The target is a DUF4919 domain-containing protein.

Target sequence: MKKWLSLLLILFCFIKSQAQTVSYNDFKKLIPYLQAEDWKNAYRISSDLLSSSEKDTSDYRAIVLYANILSASGMVTQRLMTFEQLEKAISKYKGHKILFSSHPVTQKEGALNAVKFSDAKLAKDAFITATNKEGTYILCFENIIFKKPVNPASFGNSFVRCGGKIDKIEFNPNKSLIWITRLTIKDGFAGASD

Starting binder sequence: MTLAEELLKVLDEKNGNVSEEDYRDAARLALRYYGVDPDSPEVSEEMLRALADLVGFSYENGIINEDFEKFLVKRFLRR

Backbone model:
């Protein structure tokens, strides 16, 4: 009887160790921590998912990567991580696929937690200023350089998700906590996400 | 004139050669705009440095605007 349970546990561990892709259920576990701004646990969980999925090219891994960078930046604002530790933790993600959160589109300059396209009809780039919920820290400034120009009007009133490949990762050289991470994205794209 | 307009005016006049002291002076301008004496004891060196950092970051990324003003008030002048 105990041998059967041990075999099932070994098989379960083997199946888990062979899982090299991030599922929706894996990402879903992060959501409560992100919503609570529990950056320490969000960072730990997303780091575990990334380390076990190094060859995964799925959109879910790309979303988890953004959650990891965002939560690491949040830890810096909480003094749970230094800028030096942040750089050591995330600089390795240069060249990786990333997919940002779903955001409304704005025509206002610099609207927070919204996608600002460089042009109303033929945008070559866009940016997002991602803050904490209170709007007192800039966790990540996300500059997306599109592979092909985007027509923002094509989204209507839809929320939009942007992504691409990380081209540059920069950190606040002054080490104040007012802004933490800046990402430059190449081969960028945008799509309706509602 | 809005704070954003005043900051852009003084920073654009530097023609891309904006020094750390220029950003600190712009931060002092922002404090005065909201009625805060930048030389008062209420303004610590840490506060002035962080505000100058916000101004510099926002200028270099093209985000000195209405939302920047709201962010500044919330972060530094919170009531």

All structures and binding effects described here are computed predictions, and none has been measured.

What happens when the binder takes the substitution D67E in helix 4?

The predicted effect is strongly negative. In the starting design, D67 rests against target G110 and A111 and hydrogen-bonds to the A111 backbone. Glutamate keeps the charge but adds a methylene, which may upset that fit in this sequence. The candidate cannot be placed confidently on the target, so the starting design remains the parent sequence.

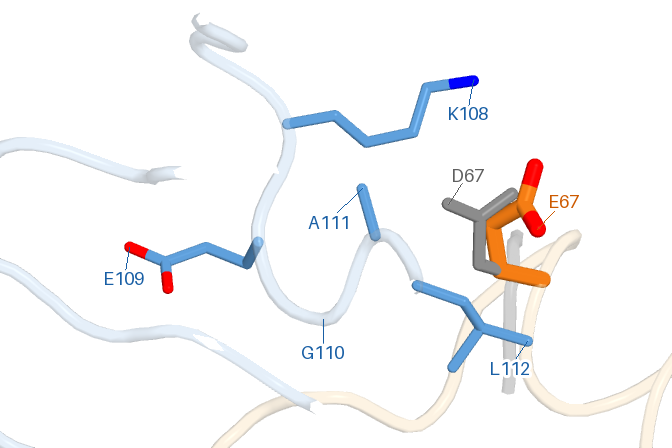
Binder substitution D67E, with the old side chain in gray, the new one in orange, and target K108, E109, G110, A111 and L112 in blue. These views use one predicted model apiece and draw its polar contacts as dashes; the discussion ignores those that don't recur across predictions.

How does F71W, also in helix 4, compare?

It has a large negative predicted effect and is dropped. Binder F71 lies against the target stretch from G135 to I138, and against I178. With tryptophan, no reliable binding arrangement emerges, which suggests that the site has too little room for the larger double ring.

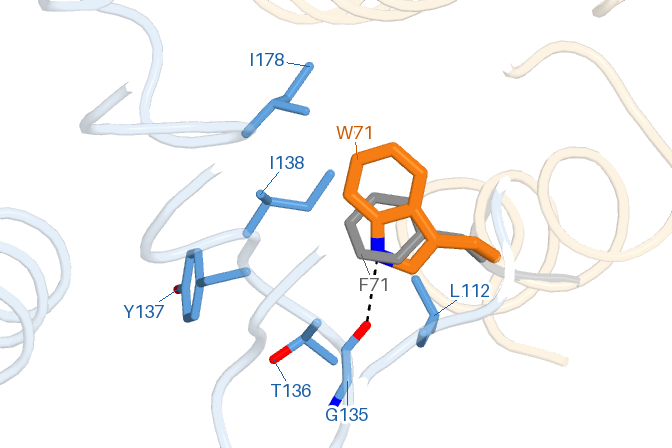
Binder F71W among target L112, G135, T136, Y137, I138 and I178.

What if A50D, in helix 3, is combined with D67E?

The predicted effect is positive, and this pair forms the new parent sequence. Binder position 50 only grazes target S176 and I178, as either alanine or aspartate. E67 sits against target A111, without the backbone hydrogen bond or the G110 contact that D67 makes. Since D67E alone fares badly, A50D makes the difference when E67 is present, although its sparse contacts do not explain how.

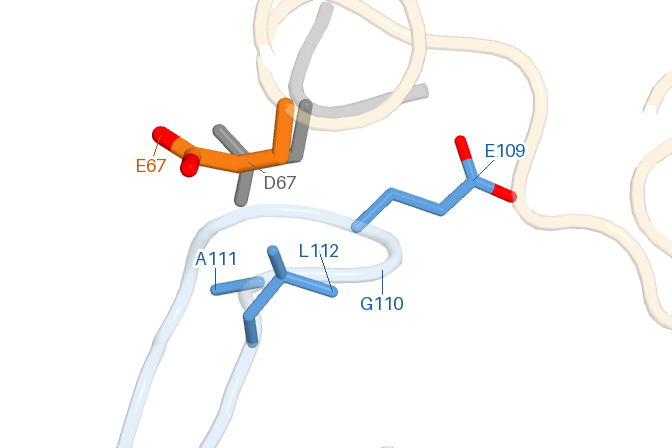
The D67E substitution of this pair, beside target E109, G110, A111 and L112.

What does F57R do in helix 3?

The candidate is set aside, with a strongly negative predicted effect. Binder F57 nestles against target I138, F141 and W179, a hydrophobic patch well suited to an aromatic ring. Arginine probably brings a poorly compensated charge into that patch, and the modelled complex becomes uncertain.

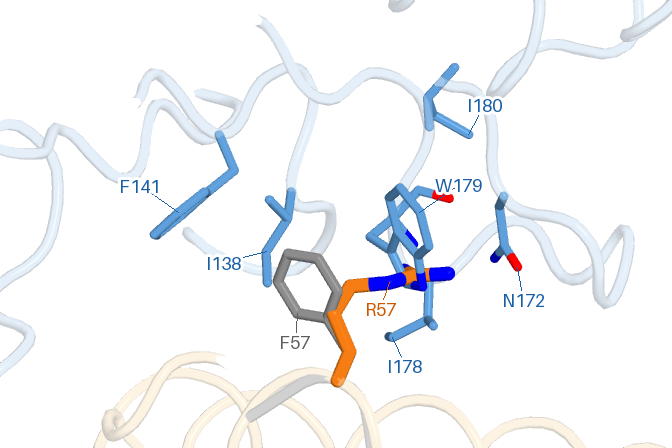
Binder F57R laid onto the parent sequence's pose, near target I138, F141, W179 and I180.

How does the loop between helices 3 and 4 respond to N65F?

Here the predicted effect is strongly negative, so N65 stays. This binder asparagine touches target E109 and hydrogen-bonds to its backbone. A phenylalanine side chain cannot make that bond and is much bulkier, either of which could explain why the candidate has no dependable pose.

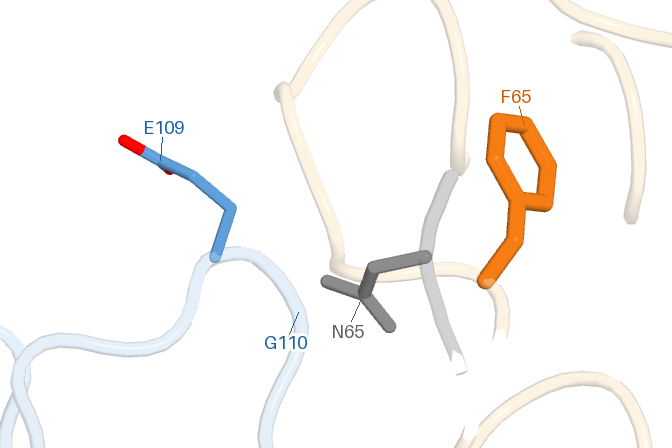
Binder N65F next to target E109 and G110.

What comes of making D53T and F71V together?

The pair has a large negative predicted effect, and neither substitution is kept. Binder D53, in helix 3, hydrogen-bonds to target N172, N174 and S176, while F71 covers the target surface around I138 and I178. Threonine removes the carboxylate and valine removes the broad ring. The candidate is not docked with confidence, and either change or both could be responsible.

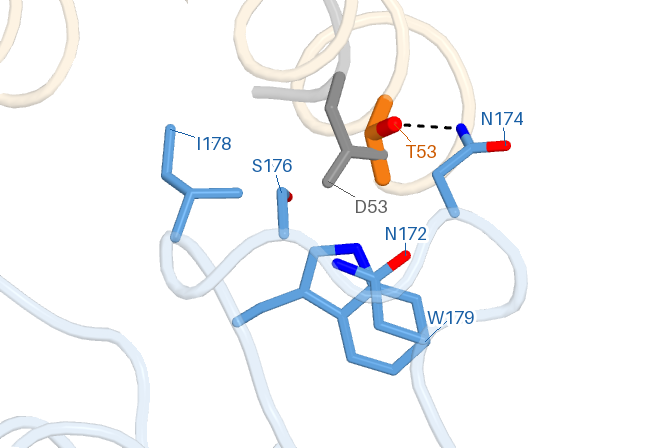
The D53T substitution of this pair, with target N172, N174, S176, I178 and W179.

What about reversing the charge with D53K?

The predicted effect is strongly negative, and the parent sequence keeps D53. Its short carboxylate can accept hydrogen bonds from the target loop carrying N172, N174 and S176. Lysine is longer and its amine is a donor, so it probably cannot serve the same partners. No trustworthy placement is found for this candidate.

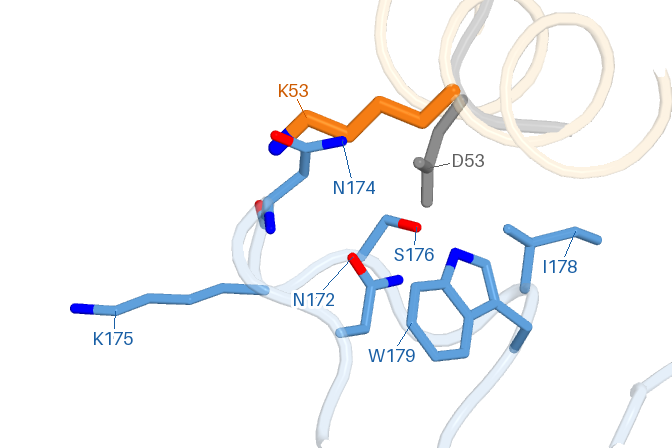
Binder D53K laid onto the parent sequence's pose, by target N172, N174, K175, S176 and W179.

How does R75L in helix 4 fare?

Its predicted effect is large and negative, so it is not carried forward. Binder R75 hydrogen-bonds to the backbone of target T136 and leans on T136 and I178. Leucine offers hydrophobic surface but no side-chain donor, a plausible reason why the binder's position becomes uncertain.

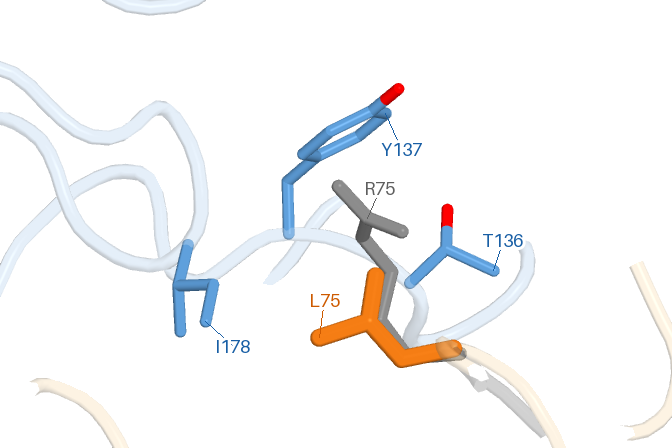
Binder R75L facing target T136, Y137 and I178.

And what does a small polar residue do there, in R75T?

This too is strongly negative in the prediction, and R75 remains. Threonine has a hydroxyl that can donate a hydrogen bond, but it is probably too short to reach the target T136 backbone as arginine does. The modelled complex is too doubtful to show what it touches instead.

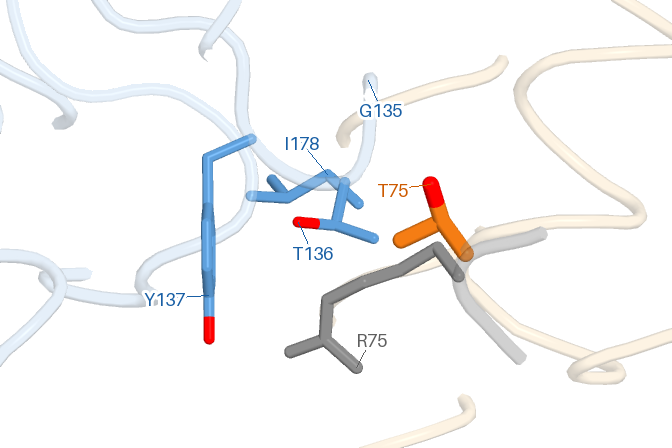
Binder R75T with target G135, T136, Y137 and I178.

What follows from I63M in the loop after helix 3?

A positive predicted effect brings M63 into the parent sequence. Methionine touches the same target residues as isoleucine, G110 and F127, and elsewhere binder E67 gains a contact with target K108. The flexible, unbranched side chain may let the binder loop settle more comfortably while preserving its hydrophobic contact.

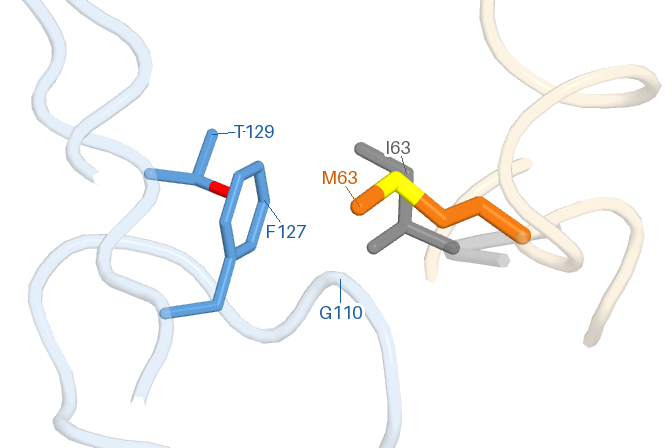
Binder I63M against target G110, F127 and T129.

How does a candidate carrying both D53E and F71L do?

The predicted effect is strongly negative, and the parent sequence stands. Each substitution keeps the broad chemistry but alters the shape. Glutamate lengthens the acid that bonds to target N172, N174 and S176, and leucine replaces a ring that now contacts target L112, G135, T136, I138 and I178. The resulting pose is unreliable, and this candidate cannot separate the two effects.

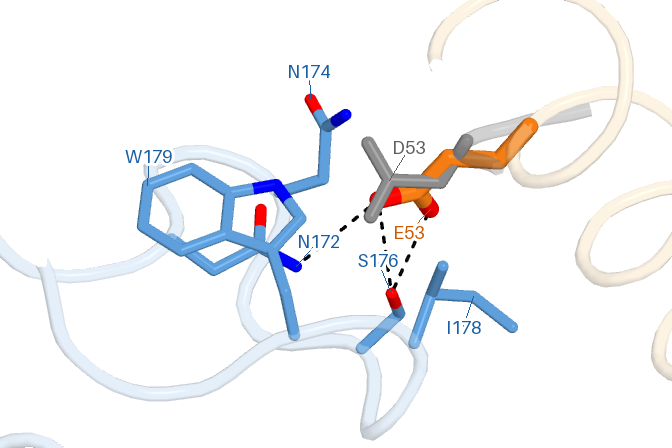
The D53E substitution of this pair, near target N172, N174, S176, I178 and W179.

What is the result of N61W in helix 3?

The predicted effect is positive, and W61 joins the parent sequence. Binder N61 hydrogen-bonds to target R182, whereas tryptophan lies against that residue, and binder F57 picks up a contact with target I178. An indole offers a broad, electron-rich face that often pairs well with arginine, so the added packing plausibly outweighs the lost hydrogen bond.

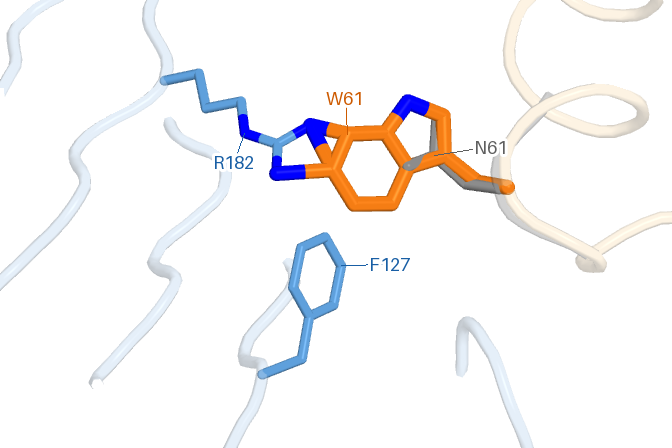
Binder N61W beside target F127 and R182.

What happens if E67D now restores the starting residue?

The reversal has a large negative predicted effect, so E67 is retained. In the parent sequence it contacts target K108, G110 and A111 and forms a salt bridge with K108. The shorter aspartate loses that bridge and only brushes G110 and A111. Because aspartate is the preferred residue in the starting design, the best length for this acid appears to depend on the rest of the binder.

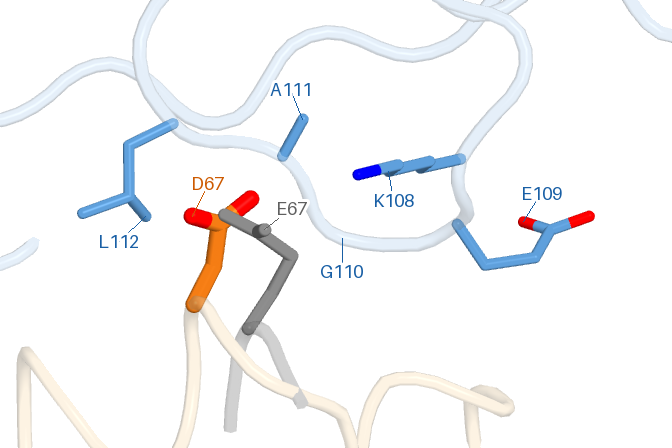
Binder E67D alongside target K108, E109, G110, A111 and L112.

How does R75I affect this parent sequence?

The effect is predicted to be strongly negative, and the substitution is discarded. Binder R75 now touches target Y137 as well as T136 and I178, and still bonds to the T136 backbone. Isoleucine, like leucine, gives no convincing complex, consistent with a need for both reach and a hydrogen-bond donor.

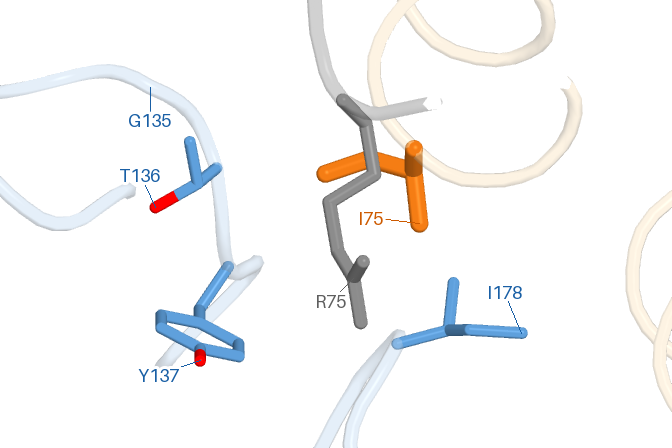
Binder R75I near target G135, T136, Y137 and I178.

What does an acid do at the same position, in R75E?

It gives a large negative predicted effect, leaving R75 in place. Glutamate cannot donate a hydrogen bond to the target T136 backbone, and its charge may also be unwelcome near target E134. Where this candidate would sit remains unresolved.

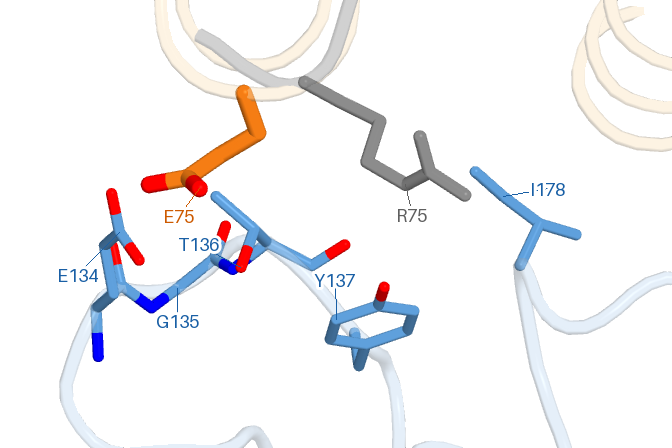
Binder R75E laid onto the parent sequence's pose, with target E134, G135, T136, Y137 and I178.

How does the flexible side chain of F71M compare with the ring?

The predicted effect is strongly negative, and F71 is kept. Phenylalanine contacts target L112, G135, T136, I138 and I178, but methionine retains only I138. The losses spread along helix 4: binder E67 no longer rests on target G110 and A111, and binder R75 loses its bond to the T136 backbone. The ring therefore seems to help seat the whole helix.

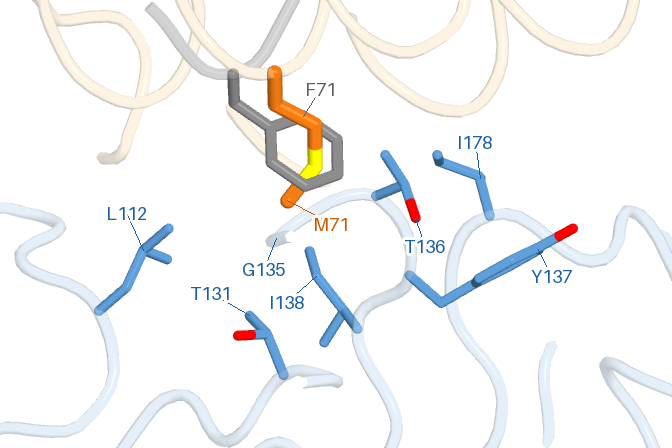
Binder F71M amid target L112, G135, T136, Y137, I138 and I178.

What does D53E do on its own?

Its predicted effect is strongly negative, and the parent sequence is unchanged. Binder E53 still hydrogen-bonds to target N172, N174 and S176 and adds a bond to W179, losing only the packing against S176. These contacts do not explain so large a drop, though the longer side chain might be strained in making them.

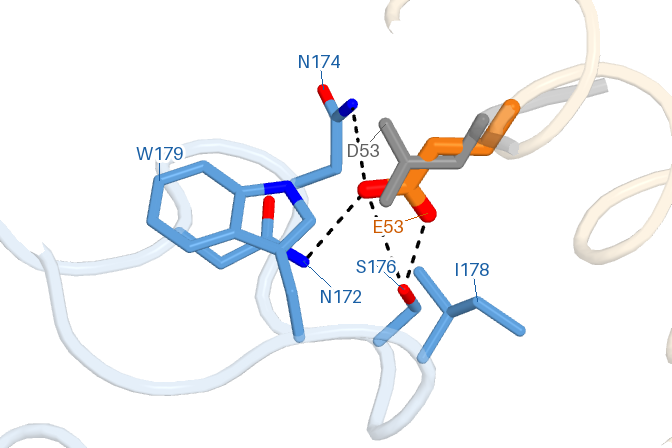
Binder D53E with target N172, N174, S176, I178 and W179.

Which design comes out best overall?

It carries A50D, N61W, I63M and D67E, whose combined predicted effect relative to the start is strongly positive, and its interface is modelled with confidence.

Final binder sequence: MTLAEELLKVLDEKNGNVSEEDYRDAARLALRYYGVDPDSPEVSEEMLRDLADLVGFSYEWGMINEEFEKFLVKRFLRR

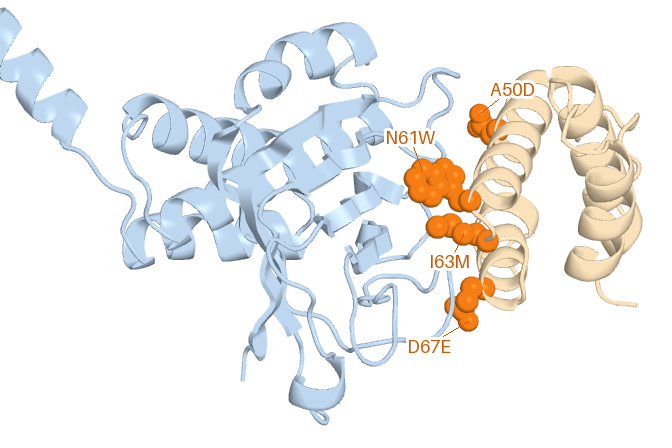
The whole final complex, with the target in pale blue, the binder in pale orange, and the side chains that differ from the start as orange spheres.

What, then, does this target want from a binder?

The predictions favor an interface carried by binder helices 3 and 4 and the loop between them. At its hydrophobic center, they favor phenylalanine at 57, against target I138, F141, I178 and W179, and at 71, against target L112, G135, T136, I138 and I178. Binder L54 and F76 also touch I178, though neither is varied here. Around this center, the preferred polar residues are a short aspartate at 53 for target N172, N174 and S176, asparagine at 65 for the E109 backbone, and a long, donor-bearing arginine at 75 for the T136 backbone.

The predictions also favor tryptophan at 61 against target R182 and methionine at 63 against G110 and F127. Glutamate at 67, which reaches target K108 in the best design, is favored only in sequences that also carry D50, so these two are best kept together.

The changes to avoid, by the same predictions, are arginine at 57, phenylalanine at 65, a longer acid or a lysine at 53, tryptophan or methionine at 71, and shorter hydrophobic, polar or acidic replacements for R75. At 53 and 71, keeping the charge or the hydrophobic character is not enough, and the shape of the side chain appears to matter as well.